Student: The target is a bacterial desulfoferrodoxin ferrous iron-binding domain-containing protein.

Target sequence: MKKFFLLVSSIFFLAATAFADPPHFIKASYSKNRQEMNIAVEHMVNDPSKHFVKEVILSRGGEVIAKKEFDFQTSRRQQTMPPIKFAAQDGDEISVRAICNVKGEYETKISVKQIQKK

Starting minibinder: GETIKFKNLNEFYQYADENEDELRRLMGIKDPFTFDDRDRYLREYRGFDLDVMDKQKPFYVRFP

Folding the sequences together gives this model.
């Protein structure tokens, strides 16, 4: 009884510490004038060559528009990439999903629209 | 000046994309505008602390 309880407690404690490092924000904007999306993924890592955003997936209405794959991260704080060219109209919702190579992901949605200046 | 409500930080980034020439001129930036430049505008010209800001919630920016 006591030996079994101690083993279970140790397992739970160790498992809880192994999984805390998903991406935490996606900076994203679509430019209608340039017909492109700009993306940067905030992801805090100690070693960008070993721990990084491995994939960024853009989709619209369940259809994949683009995939970007990486085998390292741009810096300890973020993954960056060149602009992604594609056509979109006002009212389109673009899903951007970033996947860590170890574990975890983050997703955001961008509504395509013009922010008018008066 | 005008005050514009942004639904979240990414909506401000869309505004900055559409107004890049004006913002670059104001900031004295000659190179293409980056996300770091957009963040610097909010921090240095509008007084936001992006480290404590909730990036998913609405906020207001007053433009001179």
């Amino acid at each position: 009884m006591k030996k079994f309880f101690l083993l279970v407690s140790s397992i739970f404690f160790l498992a809880a510490t192994a999984f805390a490092d998903p991406p935490h924000f996606i900076k994203a904007s679509y430019s209608k004038n340039r017909q492109e999306m700009n993306i940067a993924v905030e992801h805090m890592v100690n070693d960008p060559s070993k721990h990084f955003v491995k994939e960024v997936i853009l989709s619209r209405g369940g259809e994949v528009i683009a995939k970007k794959e990486f085998d390292f991260q741009t810096s300890r704080r973020q993954q960056t990439m060149p602009p992604i060219k594609f056509a979109a109209q006002d009212g389109d919702e673009i899903s951007v999903r970033a996947i860590c190579n170890v574990k975890g992901e983050y997703e955001t949605k961008i509504s395509v629209k013009q922010i008018q200046k008066k | 000046g005008e005050t514009i409500k942004f639904k979240n930080l990414n909506e401000f980034y869309q505004y900055a994309d559409e107004n890049e020439d004006e913002l670059r001129r104001l900031m004295g930036i000659k190179d293409p505008f980056t996300f770091d430049d957009r963040d610097r505008y909010l921090r240095e010209y509008r007084g936001f602390d992006l480290d404590v800001m909730d990036k998913q919630k609405p906020f207001y920016v007053r433009f001179p």

Tutor: All structures and effects here come from comparing computed models of the interface, not from measurements.

Student: What does E18R+E20G+Q56K do to the starting binder?

Tutor: It is expected to reduce affinity greatly, so the start remains the running best. Originally, binder E18 hydrogen-bonds to target Q114, E20 forms a salt bridge with target R34, and Q56 hydrogen-bonds to target Y106. The mutant cannot be placed reliably. Trading acids for bases may suit this lysine- and arginine-rich site poorly, and glycine can loosen a helix, but no single mutation can be blamed.

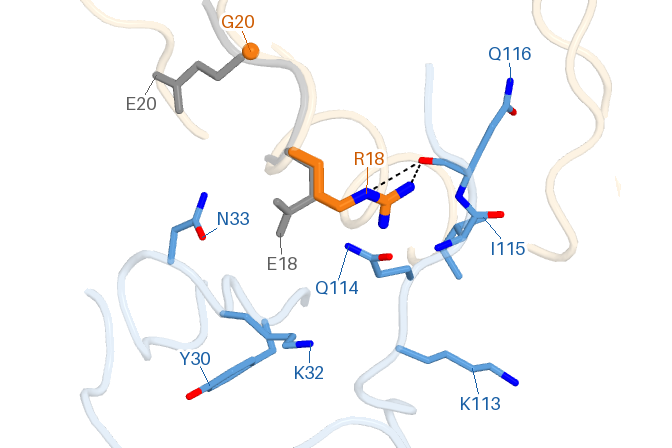
E18R+E20G, with old side chains gray, new ones orange, and target residues including K113, Q114 and I115 blue. Only one of the repeated predictions is pictured each time, with dashes for its possible hydrogen bonds; a bond that most other predictions lack is treated as absent in the text.

Student: What about F63I?

Tutor: Predicted binding is essentially unchanged, and the mutation is not kept. Neither side chain at this position in the binder's second strand makes lasting contact with the target.

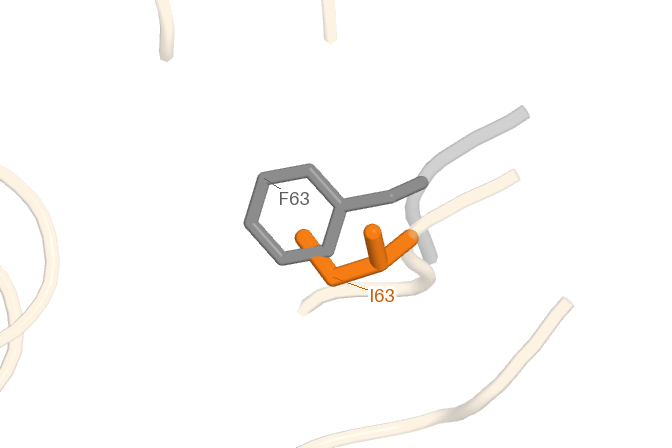
F63I, with no target residue near enough to draw.

Student: And E18D+V52K+Q56N?

Tutor: This design is expected to enhance affinity and becomes the running best. In the binder's first helix, the shorter D18 still rests against target Q114 but hydrogen-bonds to the backbone of target I115 instead. Binder loop position 52 stays off the target, while N56 only grazes target F25 and Y106 in this model. The new backbone bond is a plausible source of the gain, though the mutations are not separated.

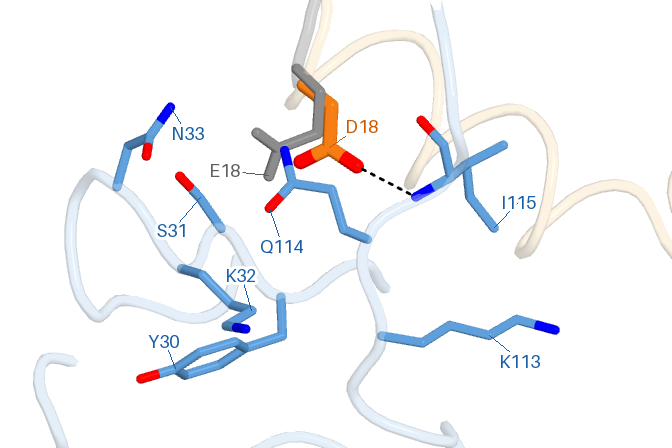
E18D beside target K113, Q114 and I115.

Student: With those carried forward, how does F6Y+E20W fare?

Tutor: It is computed to be neutral, so the running best stands. Binder position 6 loses a faint touch on target I115. W20 lies against target R34 in place of the salt bridge, while binder D17 picks up a bridge to that arginine, which may compensate.

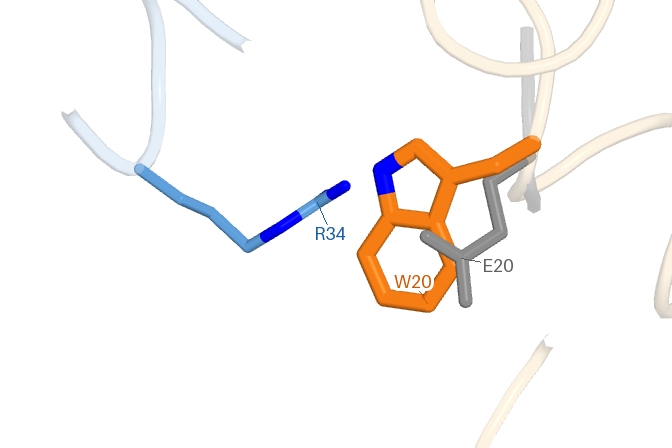
E20W beside target R34.

Student: What happens with D39F?

Tutor: It is predicted to diminish binding sharply and is dropped. D39, in the binder's second helix, forms a salt bridge with target K27; with phenylalanine there, no dependable binding arrangement emerges. Since this is a lone mutation, it suggests that the lysine needs its acidic partner.

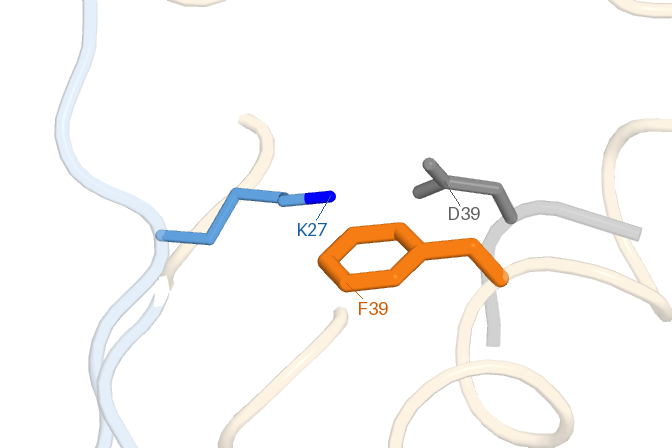
D39F beside target K27.

Student: How about D17T+L26I?

Tutor: The pair is expected to help and joins the running best. Binder T17 keeps the hydrogen bond that aspartate makes to target S29 and adds packing against target S31. Threonine offers both a hydroxyl and a methyl group, which could suit these small serines. Binder position 26 is off the interface either way, but a contribution from it cannot be excluded.

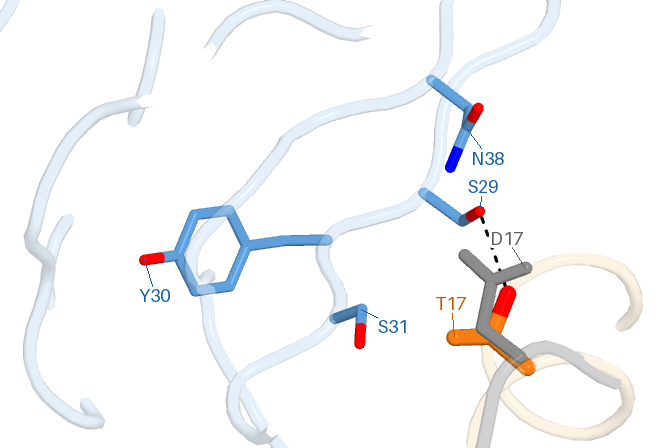
D17T near target S29, Y30, S31 and N38.

Student: What does R38Q do?

Tutor: It is predicted to boost binding, and it is carried forward. R38, in the binder's second helix, only brushes target S29, and Q38 has no persistent contact, so the contacts do not explain the gain. Removing positive charge near a basic surface is one possibility.

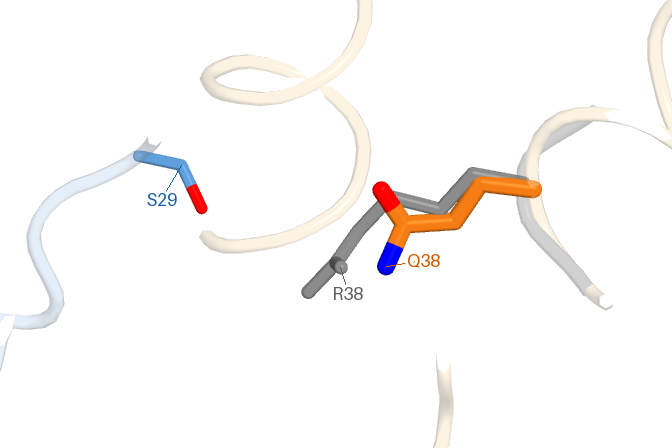
R38Q near target S29.

Student: And E2S+N19Y+D39Y?

Tutor: That combination is computed to be unfavorable and is set aside. Binder S2 loses a marginal contact with target K117. Y19 retains the hydrogen bonds to the backbone of target I115 and K117 and adds packing on the latter. Y39, however, gives up the bridge to target K27, and binder E11 loses its bridge to target K113. Those lost charge pairs seem the likelier cause.

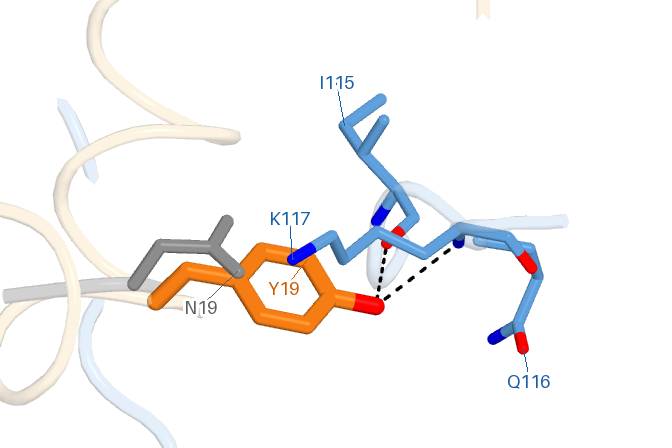
N19Y beside target I115, Q116 and K117.

Student: What comes of N19H+F33L+D36A?

Tutor: Expected affinity hardly moves, and the running best stays. Binder H19 loses the backbone bonds to target I115 and K117, position 33 remains out of contact, and A36 sheds light touches on target K27 and Q78. Binder Q14 and D18 also lose bonds to target K113 and Q116, respectively. Apparently some hydrogen bonds along this target loop are dispensable.

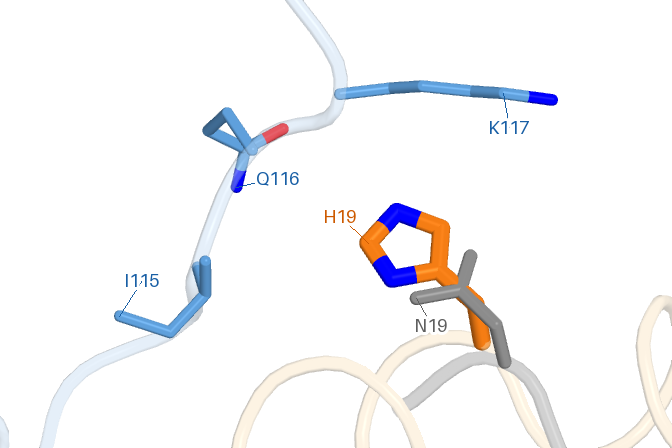
N19H beside target I115, Q116 and K117.

Student: How does E11M+Y13K compare?

Tutor: It is expected to hurt badly and is discarded. Binder M11 still lies against target I115 but loses glutamate's packing and salt bridge with target K113. Binder K13 touches target K27 as the tyrosine does, yet brings like charges together. Either change, or both, could account for the drop.

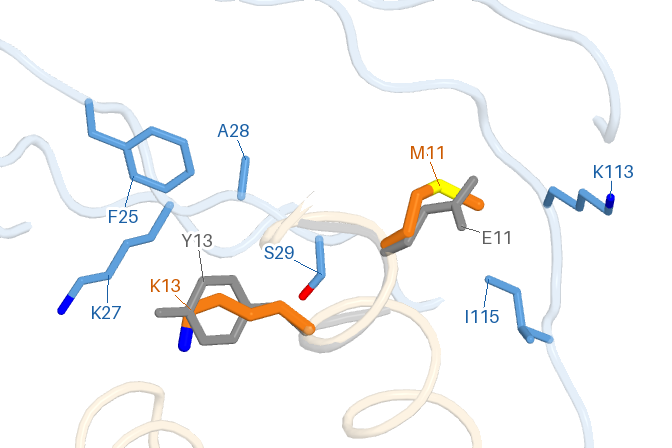
E11M+Y13K with target residues including K27, K113 and I115.

Student: What about Q14L+Y15L?

Tutor: This design is predicted to diminish binding, so it is not kept. Binder Q14 hydrogen-bonds to the backbone of target Y30 and K113, which a leucine side chain cannot do. Binder Y15 rests on target I115 and K117, whereas L15 makes no stable contact. Neighboring binder D18 and N19 lose hydrogen bonds too, suggesting a looser hold on the target loop.

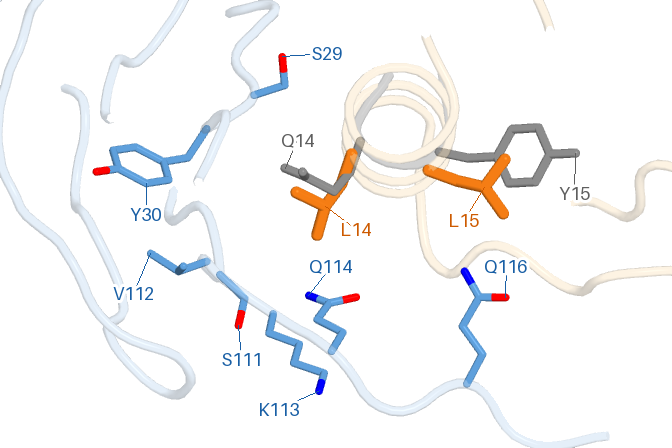
Q14L+Y15L with target residues including S29, Y30 and K113.

Student: And E20F?

Tutor: It is expected to reduce affinity, and E20 stays. The salt bridge to target R34 disappears, with no steady contact from phenylalanine to replace it. In the earlier tryptophan design, that arginine has both new packing and a bridge from binder D17, now threonine. Keeping the arginine engaged may be what counts.

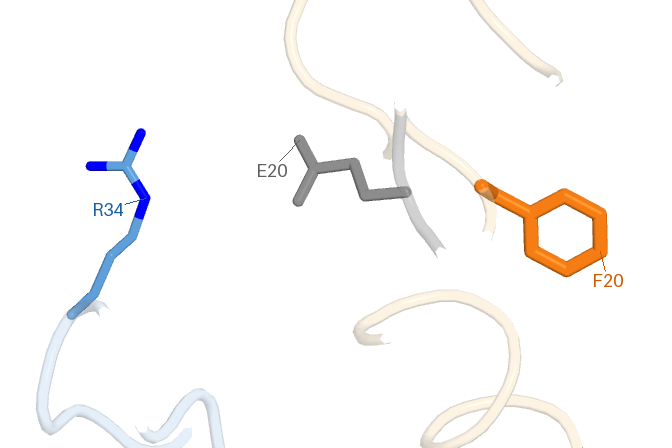
E20F beside target R34.

Student: What is the effect of L9D+E11Y?

Tutor: It is computed to be strongly unfavorable, leaving the running best in place. Binder D9 still meets target F25, but a charged group is probably a poorer partner than leucine for that nonpolar ring. Binder Y11 loses the contacts with target K113 and I115, including the salt bridge. The two effects cannot be disentangled.

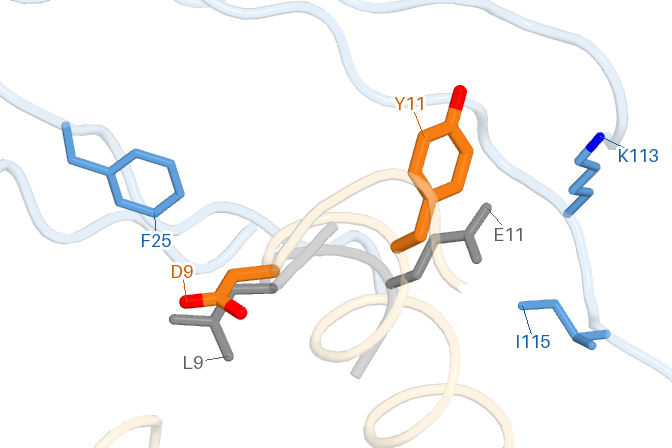
L9D+E11Y near target F25, K113 and I115.

Student: How does N10S+E20V do?

Tutor: The pair is predicted to diminish binding greatly and is dropped. Binder N10 hydrogen-bonds to the backbone of target I26 and A28 while nestling against target F25 and I110. The shorter serine only skims the surface. V20 also loses the bridge to target R34. The drop exceeds that for E20F alone, hinting that the asparagine matters, although valine could carry its own cost in a helix.

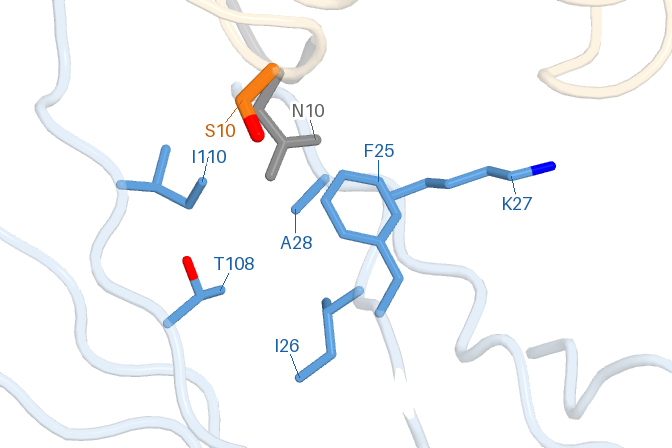
N10S with target residues including F25, I26, A28 and I110.

Student: What about N19Q+D39K?

Tutor: It is expected to hurt severely and is not adopted. Binder Q19 loses the backbone bonds to target I115 and K117, and K39 replaces the partner of target K27 with a like charge. Because the design containing N19H tolerates losing those bonds, the charge reversal is the stronger suspect.

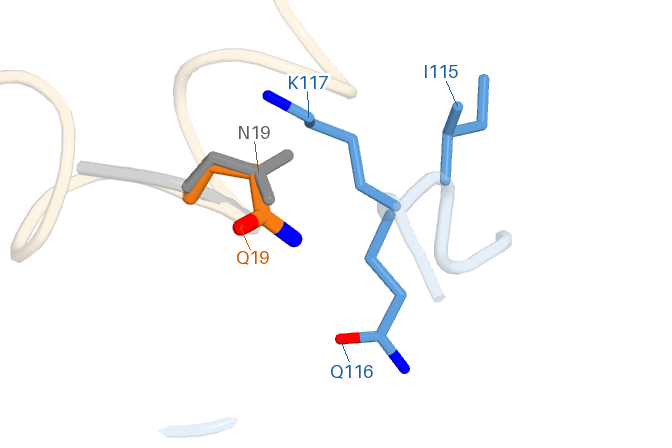
N19Q beside target I115, Q116 and K117.

Student: And D18R+F35M?

Tutor: This design is expected to reduce affinity steeply, so the running best holds. Binder R18 still touches target Q114 but loses the hydrogen bonds to target I115 and Q116. In the binder's second helix, F35 covers target K27, A28, N38, I39 and A40; methionine touches target S29 but no longer reaches the last two of those. A broad ring may fit these strands better, though either mutation could drive the loss.

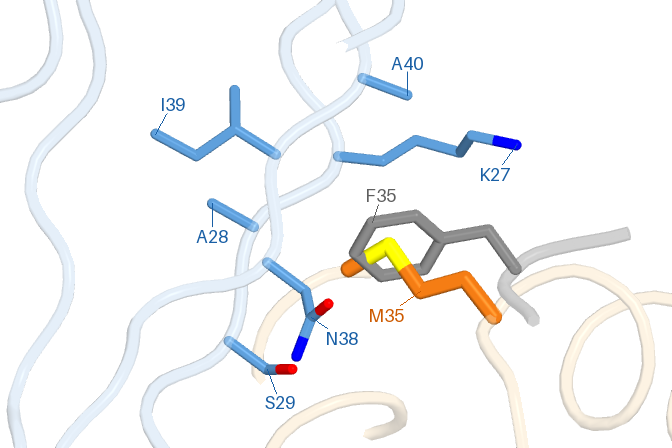
F35M with target residues including K27, A28, N38, I39 and A40.

Student: What does Y15D+P64W do?

Tutor: It is computed to be unfavorable and is left behind. Binder D15 scarcely reaches target I115, where tyrosine lies against both it and target K117. Binder E11 also loses its bridge to target K113, and W64 loses proline's faint contact with target K117. Together with the Y15L design, this suggests that the ring at binder position 15 is useful, without isolating it.

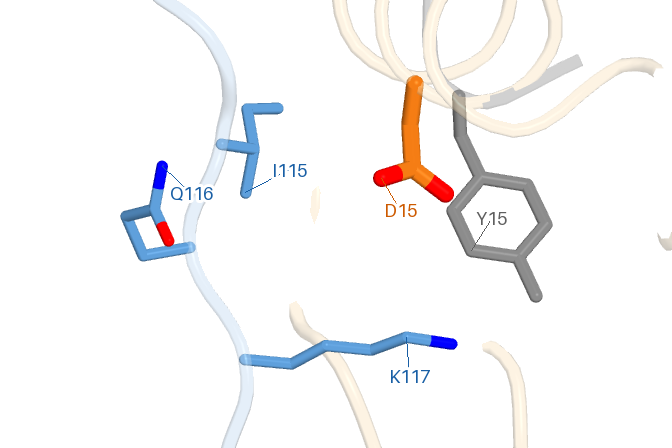
Y15D near target I115, Q116 and K117.

Student: How about E22D?

Tutor: Predicted affinity stays about level, and E22 is retained. The shorter acid loses the salt bridge to target K117, so that pairing appears to contribute little.

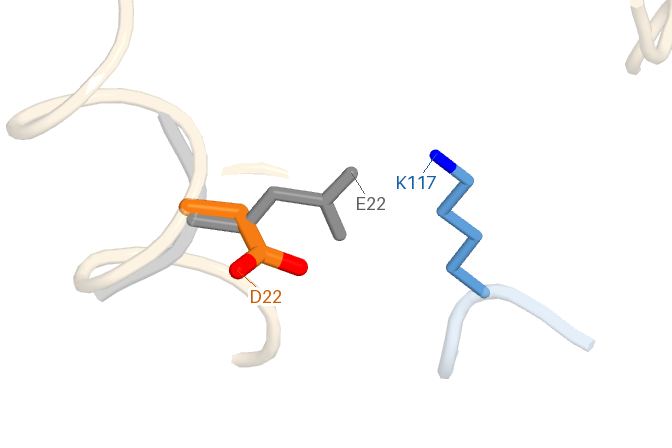
E22D near target K117.

Student: Which design is best overall?

Tutor: The one carrying D17T+E18D+L26I+R38Q+V52K+Q56N. It is predicted to boost binding greatly over the start, and its interface is modelled with confidence.

Its sequence: GETIKFKNLNEFYQYATDNEDELRRIMGIKDPFTFDDQDRYLREYRGFDLDKMDKNKPFYVRFP

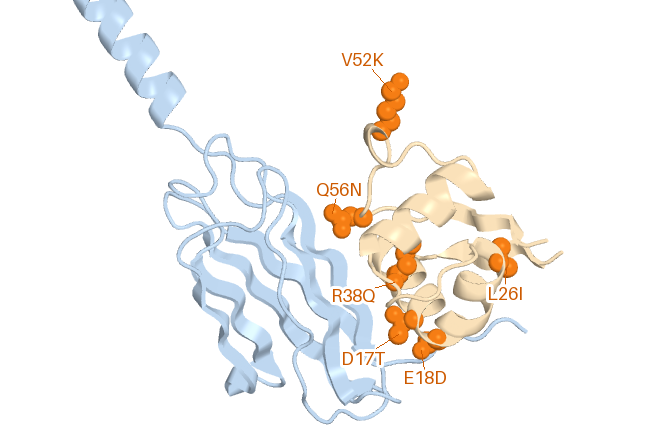
The whole final complex, with the target pale blue, the binder pale orange, and side chains that differ from the start as orange spheres.

Student: So what does this target want from a binder?

Tutor: The predictions favor acids facing its basic residues: binder D39 with target K27, E20 with target R34, and E11 with target K113. Single mutations support the first two, while the third rests on combined changes. They also favor nonpolar or aromatic packing, with binder L9 on target F25, Y13 on target K27, Y15 on target I115 and K117, and F35 across the target's strands, again judging from combined mutations.

Along the binder's first helix, the models prefer amides at N10 and Q14 and a short acid at D18, all bonding to the target's backbone, with T17 against target S29 and S31. Glutamine is favored over arginine at binder position 38, while positions 22 and 63 tolerate the substitutions tried. The predictions argue against adding positive charge at binder positions 13, 18 or 39, putting acids in place of the packing residues at 9 or 15, and trading the key salt bridges for hydrophobic side chains that leave the target's charge unpartnered.